Interviewer: The target is SynChlorMet cassette protein ScmD, from Euryarchaeota.

Target sequence: MKYSQLPVANPSIVFREELDDWALLFDPDTGEAYGINPVGAYIWKELGGSKNFTDLIDKLRSVFDEMPETASGDVAAFLDDLVARGYAGFEVNRA

Starting minibinder: PYEIDIELFVRIVRRIIEEEGGLPEELIELLLKLARGMKVYMPFPKPEEATPEAQYKQLVKLAKIFFKVVKEFWEKRNQ

Modelled complex:
């Protein structure tokens, strides 16, 4: 899925981060847990702060060295997974 | 996406449970059940992060965070 705008983090999801290290997303309703590395944690925190997908990718390239050619696809797949799990989503009829 | 060694992760969680001691059996069962369903997103691993040694250290860190979060969740529901 190509994101013209970013999904919004579901406020019910618990986010726990250790300083500049691994983090956890936890759904208290299902008990599911999702471990994310520093890149994933940065993406999660930017779901409310970046204008769009391109802006997010630009920020990632400025913060993390040597982003691979596949970075956009990998980030999109991560966002797809978050949406599929209900950890993030879009407001209906936001246009 | 990144596949983790689920059996290793479960073993680490079990070790944390043993070190803590005195946990209710229901919490122990919950921790181990949820640990088997753990998912991980590790995009763009650097070569030094891909070694078995680095992966083990990362799983230990993740397991400690996981333990704290699940224990707090359990206590909130069962207190």
């Amino acid at each position: 899925m190509k994101y013209s705008q970013l999904p919004v983090a579901n406020p019910s999801i618990v986010f726990r981060e250790e300083l500049d290290d691994w983090a956890l997303l936890f759904d208290p309703d299902t008990g599911e847990a999702y471990g994310i590395n520093p890149v994933g944690a940065y993406i999660w925190k930017e779901l409310g702060g970046s204008k769009n997908f391109t802006d997010l990718i630009d920020k990632l390239r400025s913060v993390f060295d040597e982003m691979p050619e596949t970075a956009s696809g990998d980030v999109a797949a991560f966002l797809d997974d978050l949406v599929a799990r209900g950890y993030a989503g879009f407001e209906v009829n936001r246009a | 996406p990144y596949e983790i060694d689920i059996e290793l992760f479960v073993r680490i969680v079990r070790r944390i449970i043993e070190e803590e001691g005195g946990l209710p059996e229901e919490l122990i069962e919950l921790l181990l059940k949820l640990a088997r369903g753990m998912k991980v997103y590790m995009p763009f691993p650097k070569p030094e992060e891909a070694t078995p040694e680095a992966q083990y250290k990362q799983l230990v860190k993740l397991a400690k965070i996981f333990f704290k979060v699940v224990k707090e969740f359990w206590e909130k529901r069962n207190q």

Designer: All structures and binding outcomes here are computed predictions, not measurements.

Interviewer: The first variant is F44Y/L62A. The binder's loop residue Phe44 touches target Val39, Met67, Pro68, Ala71 and Asp74; Leu62, in helix 3, touches target Trp22 and Gly35. What's this likely to do to binding?

Designer: Likely diminish it greatly. No reliable pose emerges, so contacts can't explain why, and either mutation could be responsible.

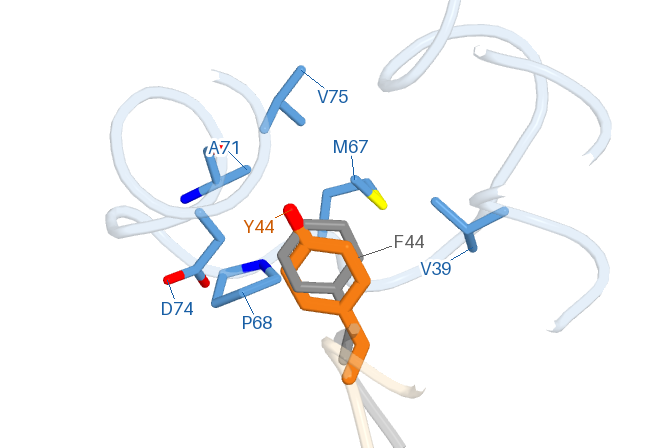
F44Y near target Val39, Met67, Pro68 and Ala71, with the old side chain gray, the new orange and target residues blue. In every panel, a dashed line is a polar contact in that particular model; the discussion ignores those that don't recur across predictions.

Interviewer: Binder Lys64, in helix 3, makes no consistent target contact. Gain, loss or no change from K64R?

Designer: No real change predicted. Arginine keeps the charge and also stays off the target. The starting design remains the current lead.

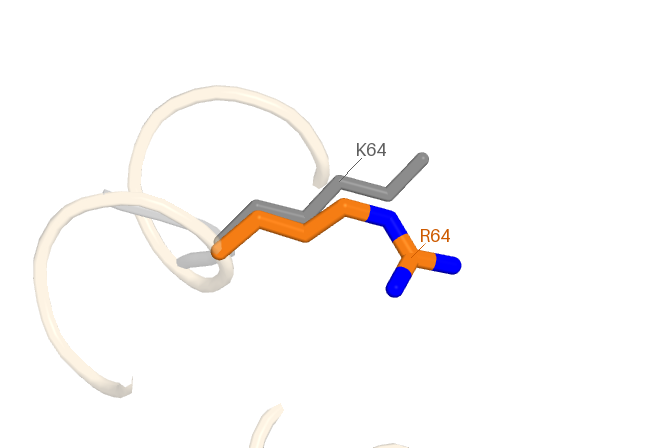
K64R, with no target residue close enough to show.

Interviewer: L34I/L62Q changes Leu62 along with helix 2's Leu34, which rests against target Phe26 and Gly31. Should it be avoided?

Designer: Yes, predicted binding drops. Both positions keep their partners, and binder Lys39 gains a salt bridge to target Asp81. Polar glutamine or isoleucine's different shape may fit less well.

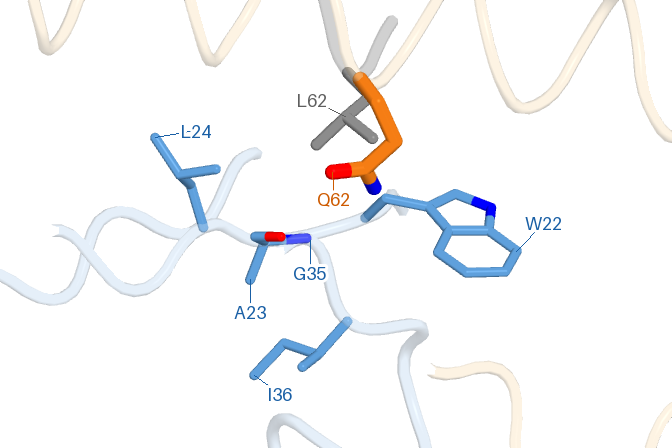
L62Q near target Trp22, Leu24 and Gly35.

Interviewer: Val69, in helix 3, meets target Arg16, Leu24 and Phe26. What's V69M likely to do to binding?

Designer: Likely diminish it. Methionine keeps those neighbors and adds target Val14, but the site may prefer a compact side chain.

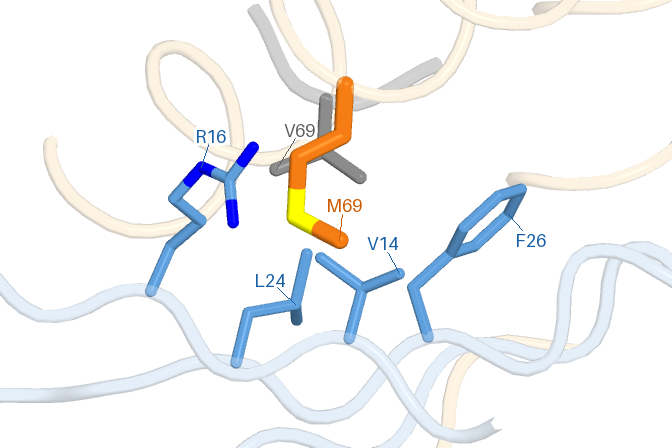
V69M among target Val14, Arg16, Leu24 and Phe26.

Interviewer: The binder's loop residue Tyr41 touches target Tyr34, Gly40 and Phe78, and hydrogen-bonds to the backbone at Gly35, Asn37 and Asp74. Gln58, in helix 3, touches target Trp22. Gain, loss or no change from Y41M/Q58R?

Designer: A predicted gain, making this the current lead. Met41 keeps target Tyr34, Phe78 and the Gly35 bond, loses the other bonds, and reaches Leu82, Arg85 and Tyr87. Arg58 still touches Trp22. Flexible methionine may suit that largely hydrophobic pocket, though this pair can't assign credit.

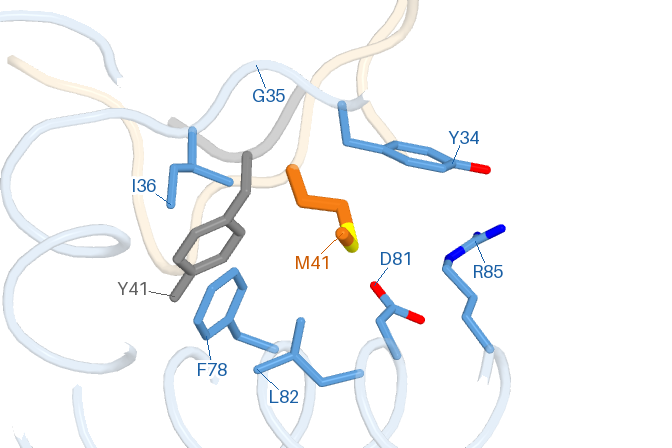
Y41M near target Tyr34, Phe78, Leu82 and Arg85.

Interviewer: The binder's Pro43, in the same loop, now contacts target Val39, Gly40, Ile43 and Phe78. Should P43V be avoided?

Designer: Not necessarily; it's predicted to be neutral. Valine keeps most contacts, and its backbone hydrogen-bonds to target Asn37. Another small hydrophobic residue apparently serves, but the current lead keeps proline.

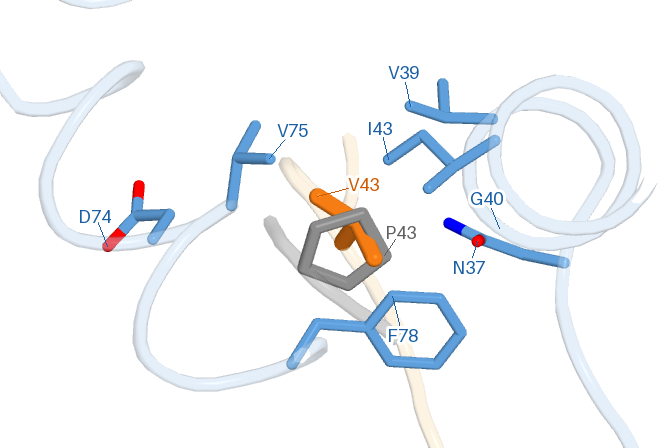
P43V near target Asn37, Val39, Ile43 and Phe78.

Interviewer: Binder Leu34 and helix 3's Val70 both touch target Phe26. What's L34Y/V70A likely to do to binding?

Designer: Likely diminish it. The new tyrosine sits against target Thr30 and Gly31, leaving Phe26, which Ala70 still touches. Poorer coverage of that ring may be the cost.

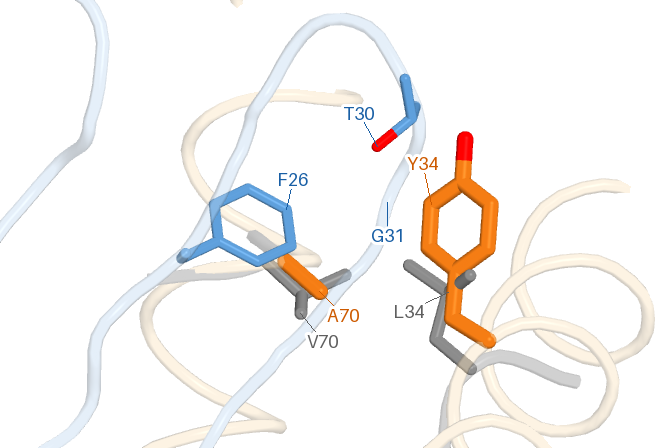
L34Y/V70A near target Phe26, Thr30 and Gly31.

Interviewer: Back to binder Val69, against target Arg16, Leu24 and Phe26. Gain, loss or no change from V69W?

Designer: A large predicted loss. Tryptophan loses Phe26, and binder Ile65 loses Arg16. The bulky ring probably disturbs the helix's fit against the target's strands.

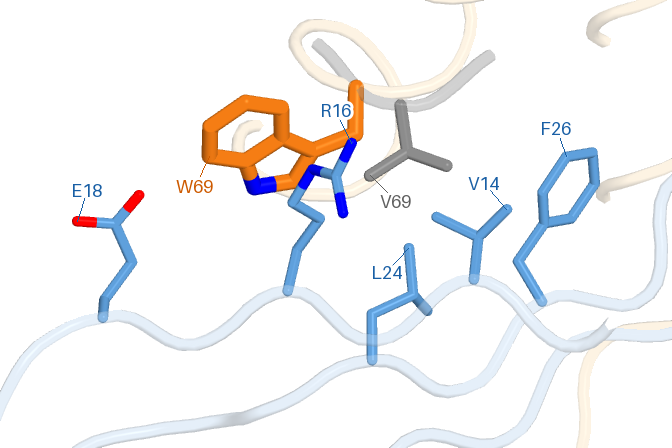
V69W near target Arg16, Leu24 and Phe26.

Interviewer: Should L34Q, replacing the leucine against target Phe26 and Gly31, be avoided?

Designer: Yes, modelled binding falls. Glutamine retains only Gly31, and a polar amide probably covers the aromatic patch poorly. Isoleucine kept Phe26 in an unfavorable pair, so leucine's shape may also matter.

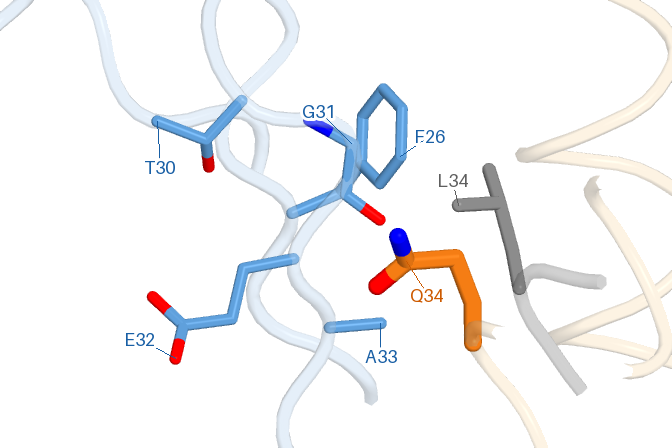
L34Q near target Phe26 and Gly31.

Interviewer: Binder Pro43 lies against target Val39, Gly40, Ile43 and Phe78, and Arg58 against Trp22. What's P43G/R58K likely to do to binding?

Designer: Likely diminish it sharply. Gly43 only grazes target Asn37, and Lys58 only brushes Asp21. Both lose their packing, and glycine may also loosen the loop.

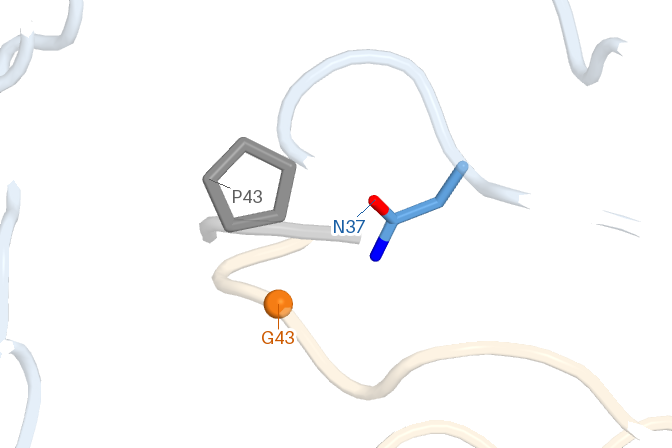
P43G near target Asn37, with the old binder laid onto the new pose.

Interviewer: In helix 3, Leu62 touches target Trp22 and Phe66 touches target Ala33. Gain, loss or no change from L62I/F66L?

Designer: A large computed loss. Ile62 keeps Trp22, while Leu66 trades Ala33 for Leu24. Staying hydrophobic seems insufficient when the shapes change.

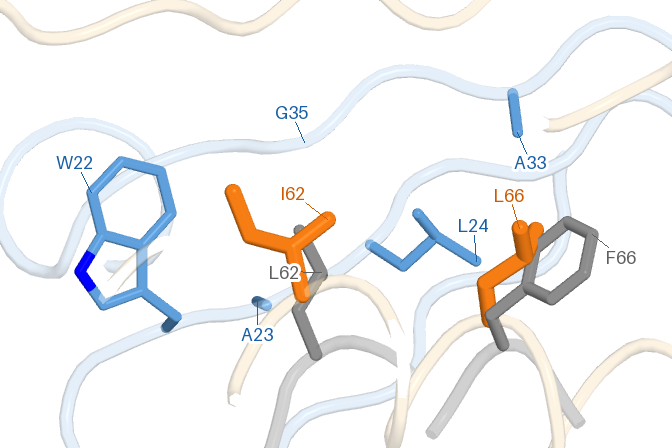
L62I/F66L near target Trp22, Leu24 and Ala33.

Interviewer: The binder's loop residue Lys39 touches target Tyr34 and forms a backbone hydrogen bond with Gly35. Should K39F be avoided?

Designer: Yes, predicted binding drops steeply. Phenylalanine keeps both, adds a backbone bond to target Ala33 and touches Arg85. Binder Pro1 loses Tyr34 and Arg85, but the contacts don't clearly explain so large a fall.

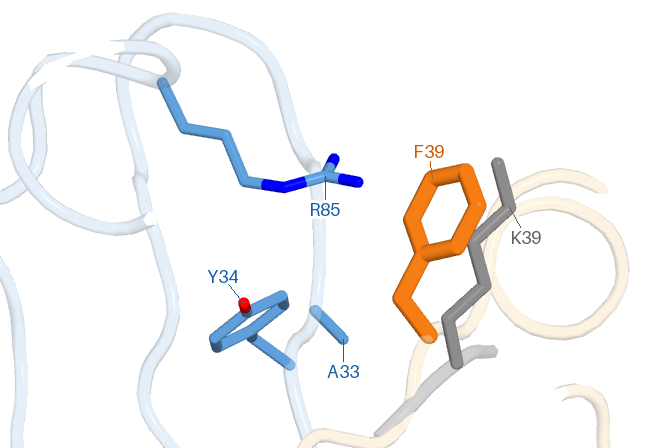
K39F near target Ala33, Tyr34 and Arg85.

Interviewer: What's P43Y likely to do, replacing the proline against target Val39, Gly40, Ile43 and Phe78?

Designer: Likely diminish binding. Tyrosine gains target Asp74 and a backbone bond to Asn37, but loses Gly40 and Ile43, while binder Met41 loses Leu82. The ring is probably too big for a site that accepts valine.

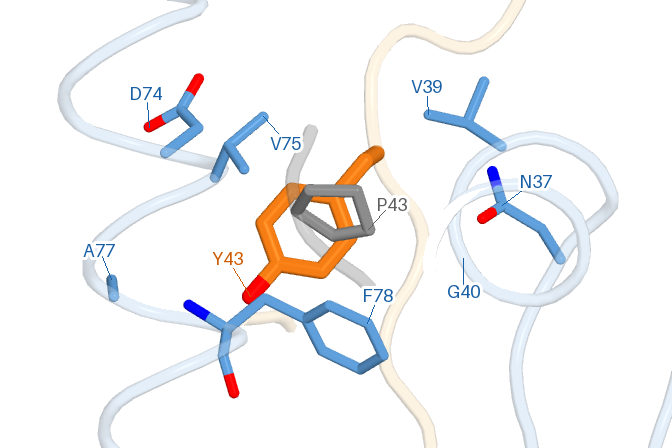
P43Y near target Asn37, Val39, Asp74 and Phe78.

Interviewer: The binder's loop residue Met42 touches target Trp22 and Asn37; Val69 touches target Arg16, Leu24 and Phe26. Gain, loss or no change from M42N/V69L?

Designer: A predicted loss. Asn42 keeps its partners and hydrogen-bonds to Asn37's backbone; Leu69 exchanges Leu24 for Val14. That fits a preference for compactness at 69, though asparagine may contribute.

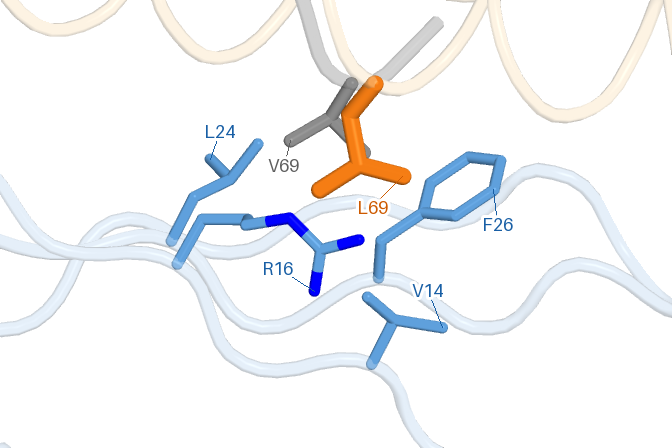
V69L among target Val14, Arg16, Leu24 and Phe26.

Interviewer: Binder Val40, in the loop, touches target Trp22 and Gly35, and Leu62 touches Trp22. Should V40I/L62A be avoided?

Designer: Yes, expected binding falls heavily. Ile40 keeps its partners, but Ala62 has no lasting target contact. Alanine may leave a gap, although L62A never appears alone.

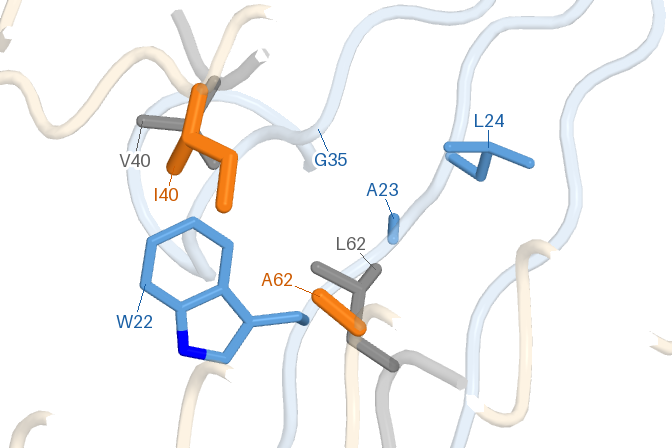
V40I/L62A near target Trp22, Leu24 and Gly35.

Interviewer: What's F66M likely to do, replacing the ring against target Ala33?

Designer: Likely diminish binding greatly. Methionine shifts to target Leu24, as leucine did. This single mutation suggests the ring matters, perhaps also for supporting the binder's own fold.

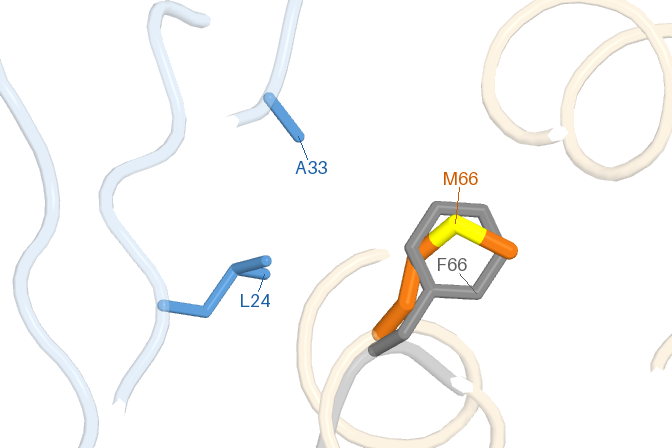
F66M near target Leu24 and Ala33.

Interviewer: Binder Arg58 lies against target Trp22. Gain, loss or no change from R58Q?

Designer: A predicted gain, giving a new current lead. The restored glutamine still touches Trp22, so contacts don't explain the difference. It does show that the earlier predicted gain belongs to Y41M.

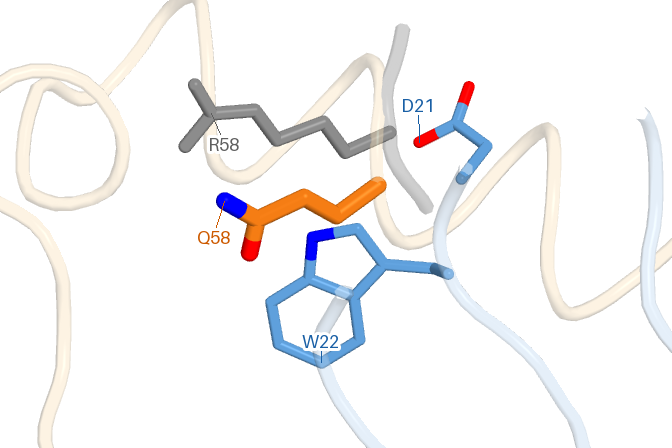
R58Q near target Asp21 and Trp22.

Interviewer: Which design is best overall?

Designer: This last one. It differs from the start only by Y41M and is predicted to bind far better, with a confidently modelled interface.

Final sequence: PYEIDIELFVRIVRRIIEEEGGLPEELIELLLKLARGMKVMMPFPKPEEATPEAQYKQLVKLAKIFFKVVKEFWEKRNQ

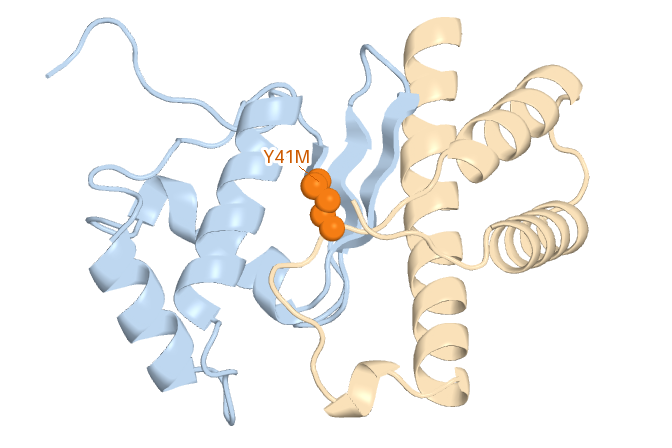
The final complex, with the target pale blue, the binder pale orange and the side chain that differs from the start as orange spheres.

Interviewer: What does this target want from a binder?

Designer: The predictions favor a loop that pairs its backbone with target Gly35 and places methionine, rather than tyrosine, at 41, among target Tyr34, Phe78, Leu82 and Tyr87. Binder position 43 suits a small hydrophobic residue, proline or valine. The favored loop also keeps Lys39, and Phe44 against target Val39, Met67, Pro68 and Ala71.

On the target's strands, they favor binder Leu34 and compact Val69 against Phe26, Phe66 against Ala33, and Gln58 against Trp22. Leu62 looks worth keeping, though it only changes in pairs. Binder Lys61, Lys68 and Glu72 form salt bridges with target Asp21, Glu18 and Arg16, respectively, but their importance is untested.

The predictions argue against larger residues at 69, aromatic rings at 39 or 43, glutamine at 34 and losing the ring at 66. Extra contacts or hydrogen bonds alone don't ensure better predicted binding; side-chain fit appears to matter more.